# Designing an antibody against ParE

A tryptophan on a strand near the start of the chain marks this site on ParE, a plasmid stabilization system protein from Bacteroidota. Most of the remaining site is helical, mixing hydrophobic and charged side chains. The binder is an antibody Fv, with its heavy and light chains each numbered sequentially.

Target sequence: MAKEIIWTKRAISKFERIATYLEDHWSFNTAREFAIRTHQIIEIISEHPEIGTLEHAQNNIRGFKLTKHNRLFYRVSQKQIIILNLFDNRRNPSNKSF

Starting design: VH: EVQLVESGGGLVQPKGSLKLSCAASGFTFNYEFMNWVRQAPGKGLEWVARIAVLPGDIVTYYADSVKDRFTISRDDSQSMLYLQMNNLKTEDTAMYYCVRSSGHYWGQGTSVTVSS VL: DIQMTQSPASLSASVGETVTITCRASGNIESFLAWFQQKQGKSPQLLVYNANSLKDGVPSRFSGSGSGTQYSLKINSLQPEDFGSYYCQHRLEVPWTFGGGTKLEIK

Predicted starting complex, target first:
């Protein structure tokens, strides 16, 4: 059964930054492919939340590698998948900020 | 070739309404973040609104100056971006530009004059 | 919200001179900064994105630099076609604010 997808404001901002970076730095097609892949992965996660790696057991936070450079973090609840963050390895090399 | 063509501008009285259109061609519109940016006569640029398509959601943003009066929308089947402008004020007088996400492509603009 | 302070507001220069326009952001914008040129009666045109990357077709006499909160656009050896208005814009997060602009005029 597919869970409801909820985006945090932080996650929305991160998605927009990555898409803008890809369009500016690489190409329009690269940014579009990122958006399509993100959409596909989130749909899979909504049906199969366990596909992501458990990153924080207490808060049921999982991570999933979207691309070579980008990682999606989400929390699983009974009814919802909460998209917490998208991490870009090239721009945020430091903390485990969910 | 990427093209953005705005239309629907004109002269309107305060408290009136207009709907601007932007026809997009030369790219796959469905996943693009689109913006409206305006420029009052003799003034600088002001971002007005943005519409983004996320997996499972469509998210809109507005500058404080237009919030609750303007509505940005899109029709992906026709590759059209819209700006519904209600309760217009003289301060909304400007050239309105349709802008693709990163600002690599701007339309020619459509002129809106709000005059009492 | 992040505010952009652009200076100078106007600038007079002669053909062949070198000019620098600056923008300061009220917070770190991580090099998510663009520069635009606007000629009278025309829509803005992108010159520089990501702080220091020139858009294809922009002459190499234009260069962008900076990081964090401080950014500059340098125009070497000014040509007649370079006169007009220039704007910076941050793209870190919505709202995407513009600098106040710099009008570059022939001296």
């Amino acid at each position: 059964m597919a869970k409801e997808i909820i985006w945090t404001k932080r996650a929305i901002s991160k998605f927009e930054r990555i898409a803008t970076y890809l369009e500016d730095h690489w190409s329009f097609n690269t940014a579009r492919e990122f958006a399509i892949r993100t959409h596909q992965i989130i749909e899979i996660i909504s049906e199969h939340p366990e596909i992501g790696t458990l990153e924080h057991a207490q808060n049921n936070i999982r991570g999933f590698k979207l691309t070579k450079h980008n990682r999606l973090f989400y929390r699983v609840s009974q009814k919802q998948i909460i998209i917490l963050n998208l991490f870009d390895n090239r721009r945020n090399p430091s903390n485990k900020s969910f | 070739e990427v093209q953005l063509v705005e239309s629907g501008g004109g002269l309107v009285q305060p408290k009136g309404s207009l709907k601007l259109s932007c026809a997009a061609s030369g790219f796959t519109f469905n996943y693009e973040f689109m913006n409206w940016v305006r420029q009052a006569p003799g003034k600088g640029l002001e971002w007005v609104a943005r519409i983004a398509v996320l997996p499972g959601d469509i998210v809109t943003y507005y500058a404080d100056s237009v919030k609750d009066r303007f509505t940005i929308s899109r029709d992906d089947s026709q590759s059209m971006l819209y700006l519904q402008m209600n309760n217009l004020k003289t301060e909304d007088t400007a050239m309105y530009y349709c802008v693709r996400s990163s600002g690599h492509y701007w339309g020619q603009g459509t002129s809106v004059t709000v005059s009492s | 919200d992040i505010q952009m302070t652009q200076s100078p507001a106007s600038l007079s220069a002669s053909v062949g001179e070198t000019v620098t326009i600056t923008c300061r952001a009220s917070g770190n914008i991580e090099s998510f900064l663009a520069w635009f040129q606007q000629k009278q009666g025309k829509s803005p045109q992108l010159l520089v994105y990501n702080a220091n990357s020139l858009k294809d077709g922009v002459p190499s006499r234009f260069s962008g630099s900076g990081s964090g909160t401080q950014y500059s656009l340098k125009i070497n050896s000014l040509q007649p076609e370079d006169f007009g208005s220039y704007y910076c814009q941050h793209r870190l997060e919505v709202p995407w604010t513009f600098g106040g602009g710099t009008k570059l005029e022939i001296k």

Every structure and effect described here comes from computer prediction, and none has been measured. Each step mutates the parent, meaning the best design so far, and is compared with it.

## Step 1: heavy P55G

Q: Heavy P55, in CDR-H2, rests against target W7, T38, H39 and I42, and its backbone hydrogen-bonds to W7. What happens with glycine?

A: Predicted affinity is about the same, so proline stays. Glycine only grazes W7, H39 and I42. Elsewhere, light E30 and F32 gain contacts with target R17, which may offset the loss.

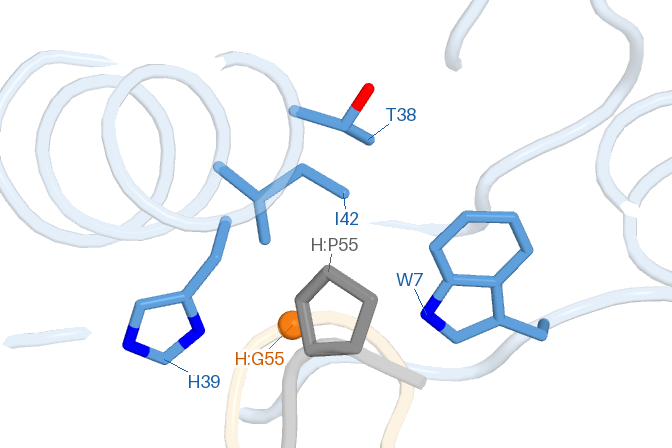
Heavy P55G beside target W7, T38, H39 and I42, with the old side chain gray, the new one orange and target residues blue. The close-ups each come from a single predicted structure, whose polar contacts are dashed; the discussion ignores those that don't recur across predictions.

## Step 2: heavy D57I

Q: Heavy D57, in the same loop, has no lasting contact with the target. What does isoleucine do here?

A: It is predicted to improve binding and joins the parent. I57 packs against target W7, and light F32 gains contact with target R17. A branched hydrocarbon probably suits the tryptophan's ring better than a carboxylate, which prefers water.

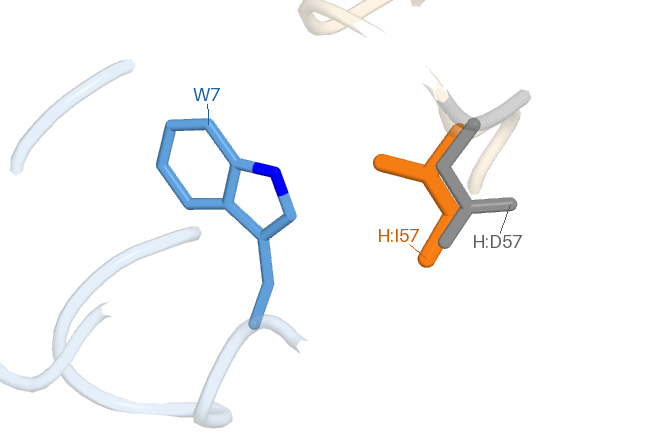
Heavy D57I and target W7.

## Step 3: heavy F33R

Q: Heavy F33, in CDR-H1, lies against target F15, E16 and A19. How does arginine compare?

A: Predicted affinity rises, and the mutation is carried forward. R33 forms salt bridges with target E16 and E23, hydrogen-bonds to T20 and the E16 backbone, and still touches A19. Heavy S101 also gains a hydrogen bond to target E23. Pairing with this acidic helix face apparently outweighs the lost contact with F15.

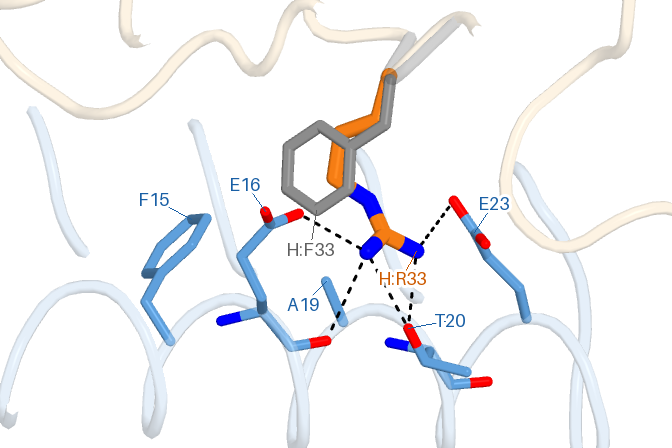
Heavy F33R with target F15, E16, A19, T20 and E23.

## Step 4: heavy H104Y

Q: Heavy H104, in CDR-H3, hydrogen-bonds to target D24 and touches target F28. What follows from a change to tyrosine?

A: Predicted binding holds level, and histidine remains. Y104 hydrogen-bonds to D24 and leans on it, but leaves F28, while nearby contacts reshuffle. Either ring can donate a hydrogen bond, which may make them interchangeable.

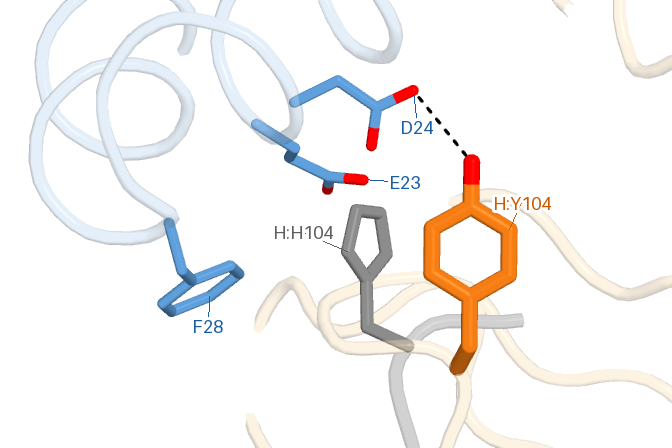
Heavy H104Y near target E23, D24 and F28.

## Step 5: light F32V

Q: Light F32, in CDR-L1, sits against target R17 and R91. What is the effect of the smaller valine?

A: Predicted affinity hardly moves, so the parent stands. V32 only brushes R17, while light E30 gains a salt bridge to that arginine. The ring's contacts seem either minor or replaceable.

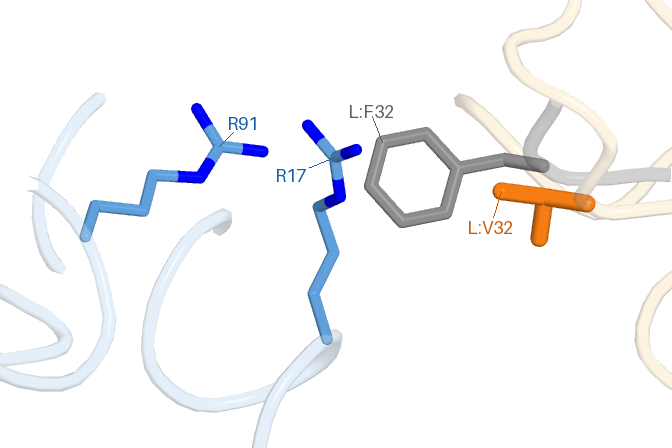
Light F32V with target R17 and R91.

## Step 6: heavy Y31H

Q: Heavy Y31, in CDR-H1, covers target R32, A35 and I36. How does histidine fare?

A: The prediction is essentially unchanged, and tyrosine is kept. The smaller ring holds on to R32 alone. New contacts elsewhere, including a hydrogen bond from heavy S102 to target T20, may compensate.

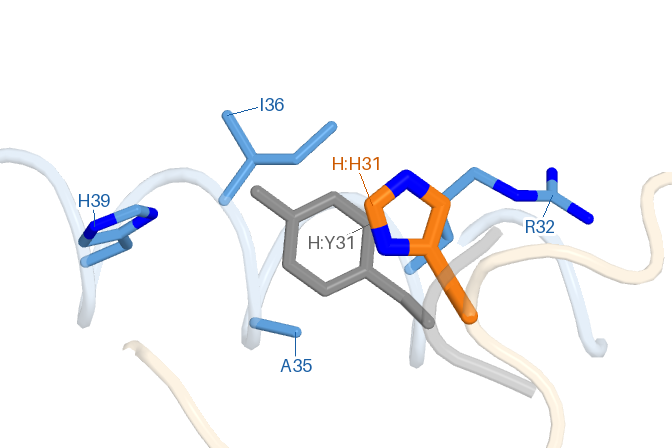
Heavy Y31H alongside target R32, A35, I36 and H39.

## Step 7: heavy E32M

Q: Heavy E32, also in CDR-H1, sits close to another negative charge, target E23. What does neutral methionine change?

A: Predicted affinity stays put, as does the parent. The like-charge pair disappears and M32 packs against target F28, but heavy R100 loses its own contact with that ring. One contact may simply replace another.

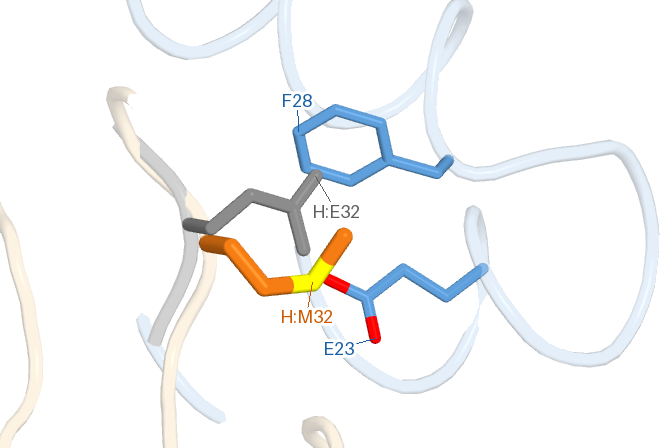
Heavy E32M with target E23 and F28.

## Step 8: light L92F

Q: Light L92, in CDR-L3, makes only glancing contact with target R17. What about phenylalanine?

A: No real change in binding is predicted, and leucine stays. F92 lies against R17 and hydrogen-bonds to it through the backbone, while heavy V59 loses touch with target I12. Extra contact with this arginine seems to bring little net gain.

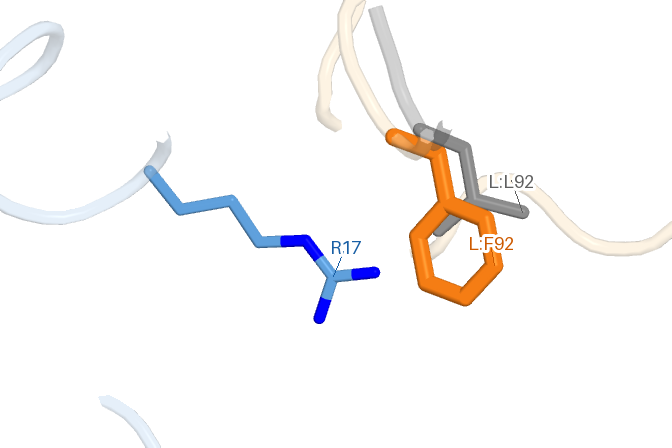
Light L92F and target R17.

## Step 9: light K55A

Q: Light K55, in CDR-L2, makes no persistent target contact. What happens when it becomes alanine?

A: Predicted affinity is much as before, so the mutation is set aside. Alanine has no steady contact either, suggesting that this position lies outside the working interface.

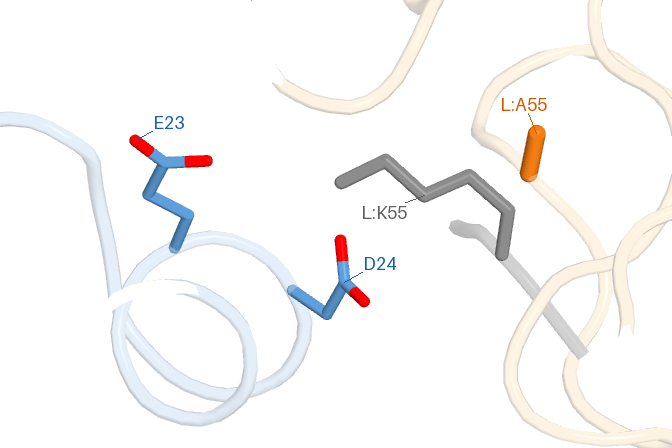
Light K55A, shown with target E23 and D24.

## Step 10: heavy S101D

Q: Heavy S101, in CDR-H3, hydrogen-bonds to target E23 and touches target F28. How does aspartate behave here?

A: It is predicted to impair binding and is dropped. D101 loses both contacts and puts a negative charge beside E23. Trading a hydrogen bond for repulsion is the likely cost.

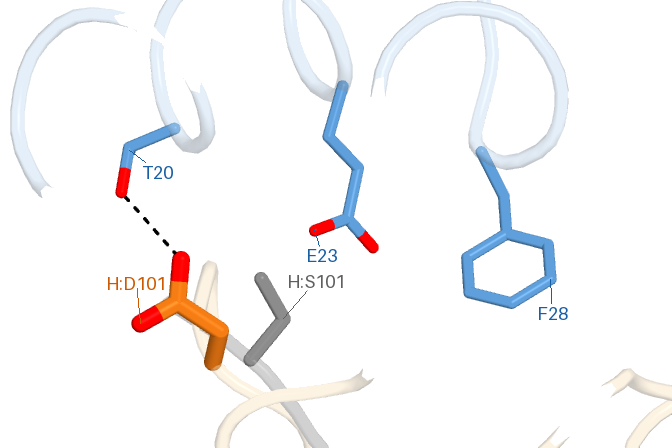
Heavy S101D near target T20, E23 and F28.

## Step 11: heavy E32Y

Q: Heavy E32 still sits near the like charge of target E23. What does tyrosine do in its place?

A: Predicted affinity falls, so glutamate remains. Y32 packs against target F28 and R32, and these contacts do not explain the decline. Since flexible methionine is tolerated, the bulky, rigid ring may fit less comfortably.

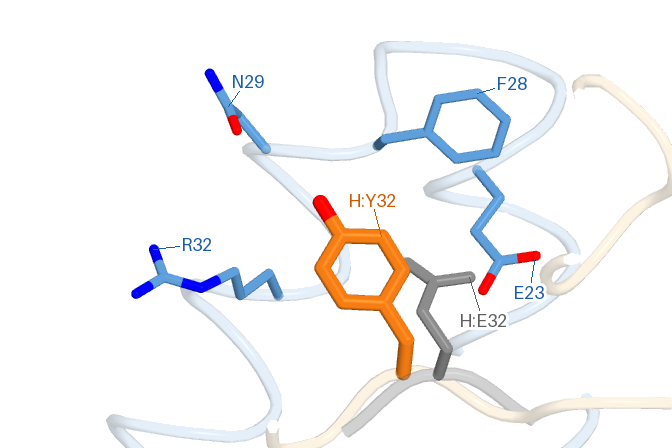
Heavy E32Y with target E23, F28, N29 and R32.

## Step 12: heavy G56T

Q: Heavy G56, in CDR-H2, just skims target H39. What comes of giving it a threonine side chain?

A: The mutation is predicted to improve binding and enters the parent. T56 packs against target I5 and hydrogen-bonds to target W7, while heavy Y31 gains a hydrogen bond to H39. With both a methyl and a hydroxyl, threonine plausibly suits a strand offering hydrophobic surface and polar partners.

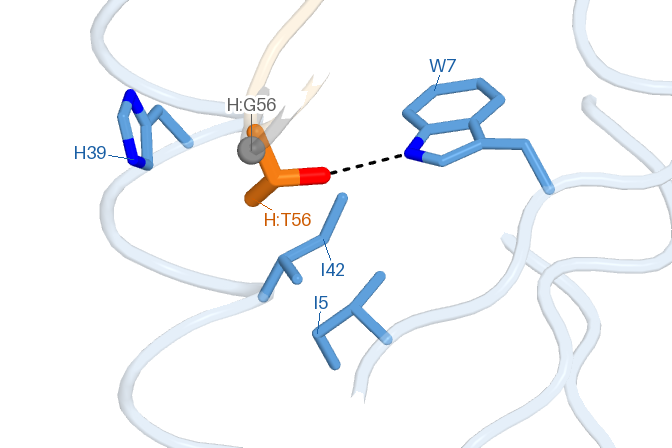
Heavy G56T among target I5, W7, H39 and I42.

## Step 13: heavy S101K

Q: Heavy S101 retains its hydrogen bond to target E23 and its contact with target F28. How does lysine compare?

A: Predicted affinity is about even, and serine is kept. K101 lies against E23 without forming a salt bridge. Heavy R100, H104 and Y105 all lose contact with F28, while heavy N30 and S102 gain hydrogen bonds to the target. Positive charge seems better tolerated here than negative, though the rearrangement may cancel any benefit.

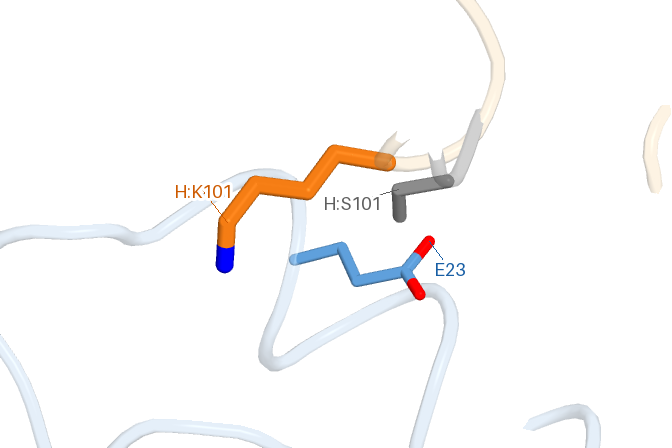
Heavy S101K and target E23, with the old binder laid onto the new pose.

## Step 14: heavy H104R

Q: Heavy H104 still hydrogen-bonds to target D24 and rests on target F28. What does arginine make of this position?

A: Predicted binding is effectively the same, so the parent is unchanged. R104 forms a salt bridge with D24, hydrogen-bonds to its backbone and keeps the F28 contact. Histidine, tyrosine and arginine all fare alike, suggesting that a hydrogen-bond donor is sufficient.

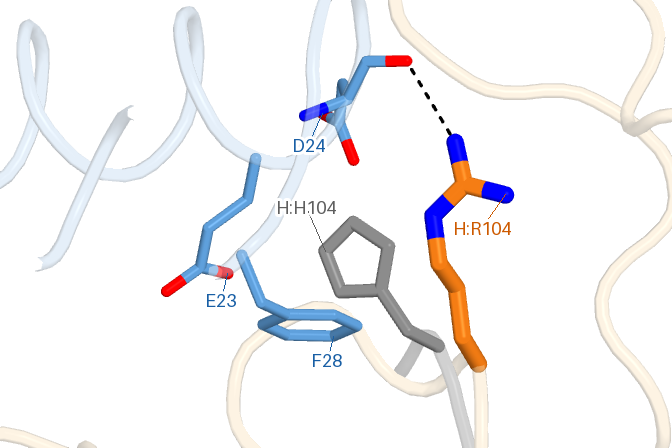
Heavy H104R beside target E23, D24 and F28.

## Step 15: heavy L54G

Q: Heavy L54, in CDR-H2, nestles against target W7, I12 and F15. What happens with glycine there?

A: Predicted affinity falls sharply, and leucine is retained. G54 has no lasting target contact. Heavy P55 also loses its backbone hydrogen bond to target W7, heavy T56 leaves target I5, and heavy Y31 loses its bond to target H39. Leucine probably both fills a hydrophobic patch and holds the loop in position.

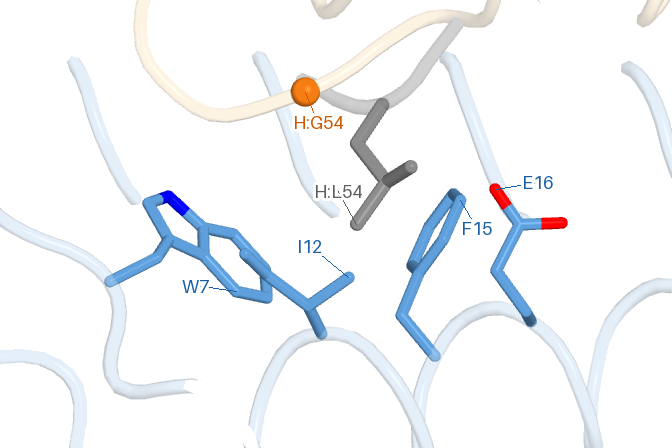
Heavy L54G with target W7, I12, F15 and E16.

## The final design

The best design carries heavy F33R + G56T + D57I. Its predicted binding is far better than that of the starting design, and its interface is modelled with confidence.

Final design: VH: EVQLVESGGGLVQPKGSLKLSCAASGFTFNYERMNWVRQAPGKGLEWVARIAVLPTIIVTYYADSVKDRFTISRDDSQSMLYLQMNNLKTEDTAMYYCVRSSGHYWGQGTSVTVSS VL: DIQMTQSPASLSASVGETVTITCRASGNIESFLAWFQQKQGKSPQLLVYNANSLKDGVPSRFSGSGSGTQYSLKINSLQPEDFGSYYCQHRLEVPWTFGGGTKLEIK

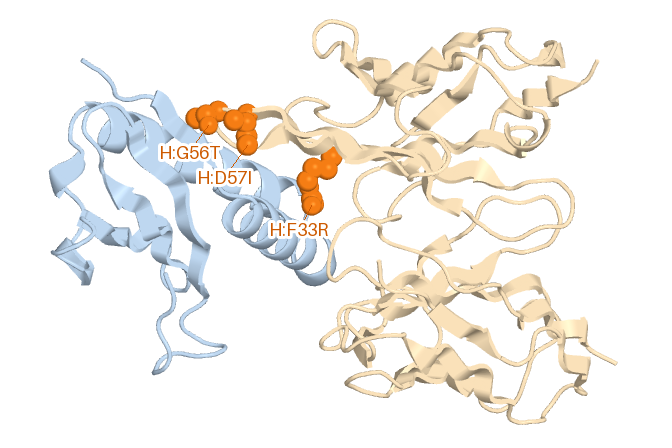
The final complex, with the target pale blue, the binder pale orange and side chains that differ from the start as orange spheres.

## What this target wants

The predictions favor a CDR-H2 loop fitted closely around target W7. They call for a hydrophobic side chain such as leucine at heavy 54, against target W7, I12 and F15. Threonine at heavy 56 and isoleucine at heavy 57 extend that contact.

On the acidic helix face, the predictions favor arginine at heavy 33, linking target E16 and E23. In the final model, heavy R50 also pairs with target E16, and light R91 with target D24, although neither is tested by mutation. Heavy 104 accepts several hydrogen-bond donors, and the light-chain mutations tried make little difference.

The changes to avoid, by these predictions, are a negative charge at heavy 101, tyrosine at heavy 32 and, above all, removing the side chain at heavy 54.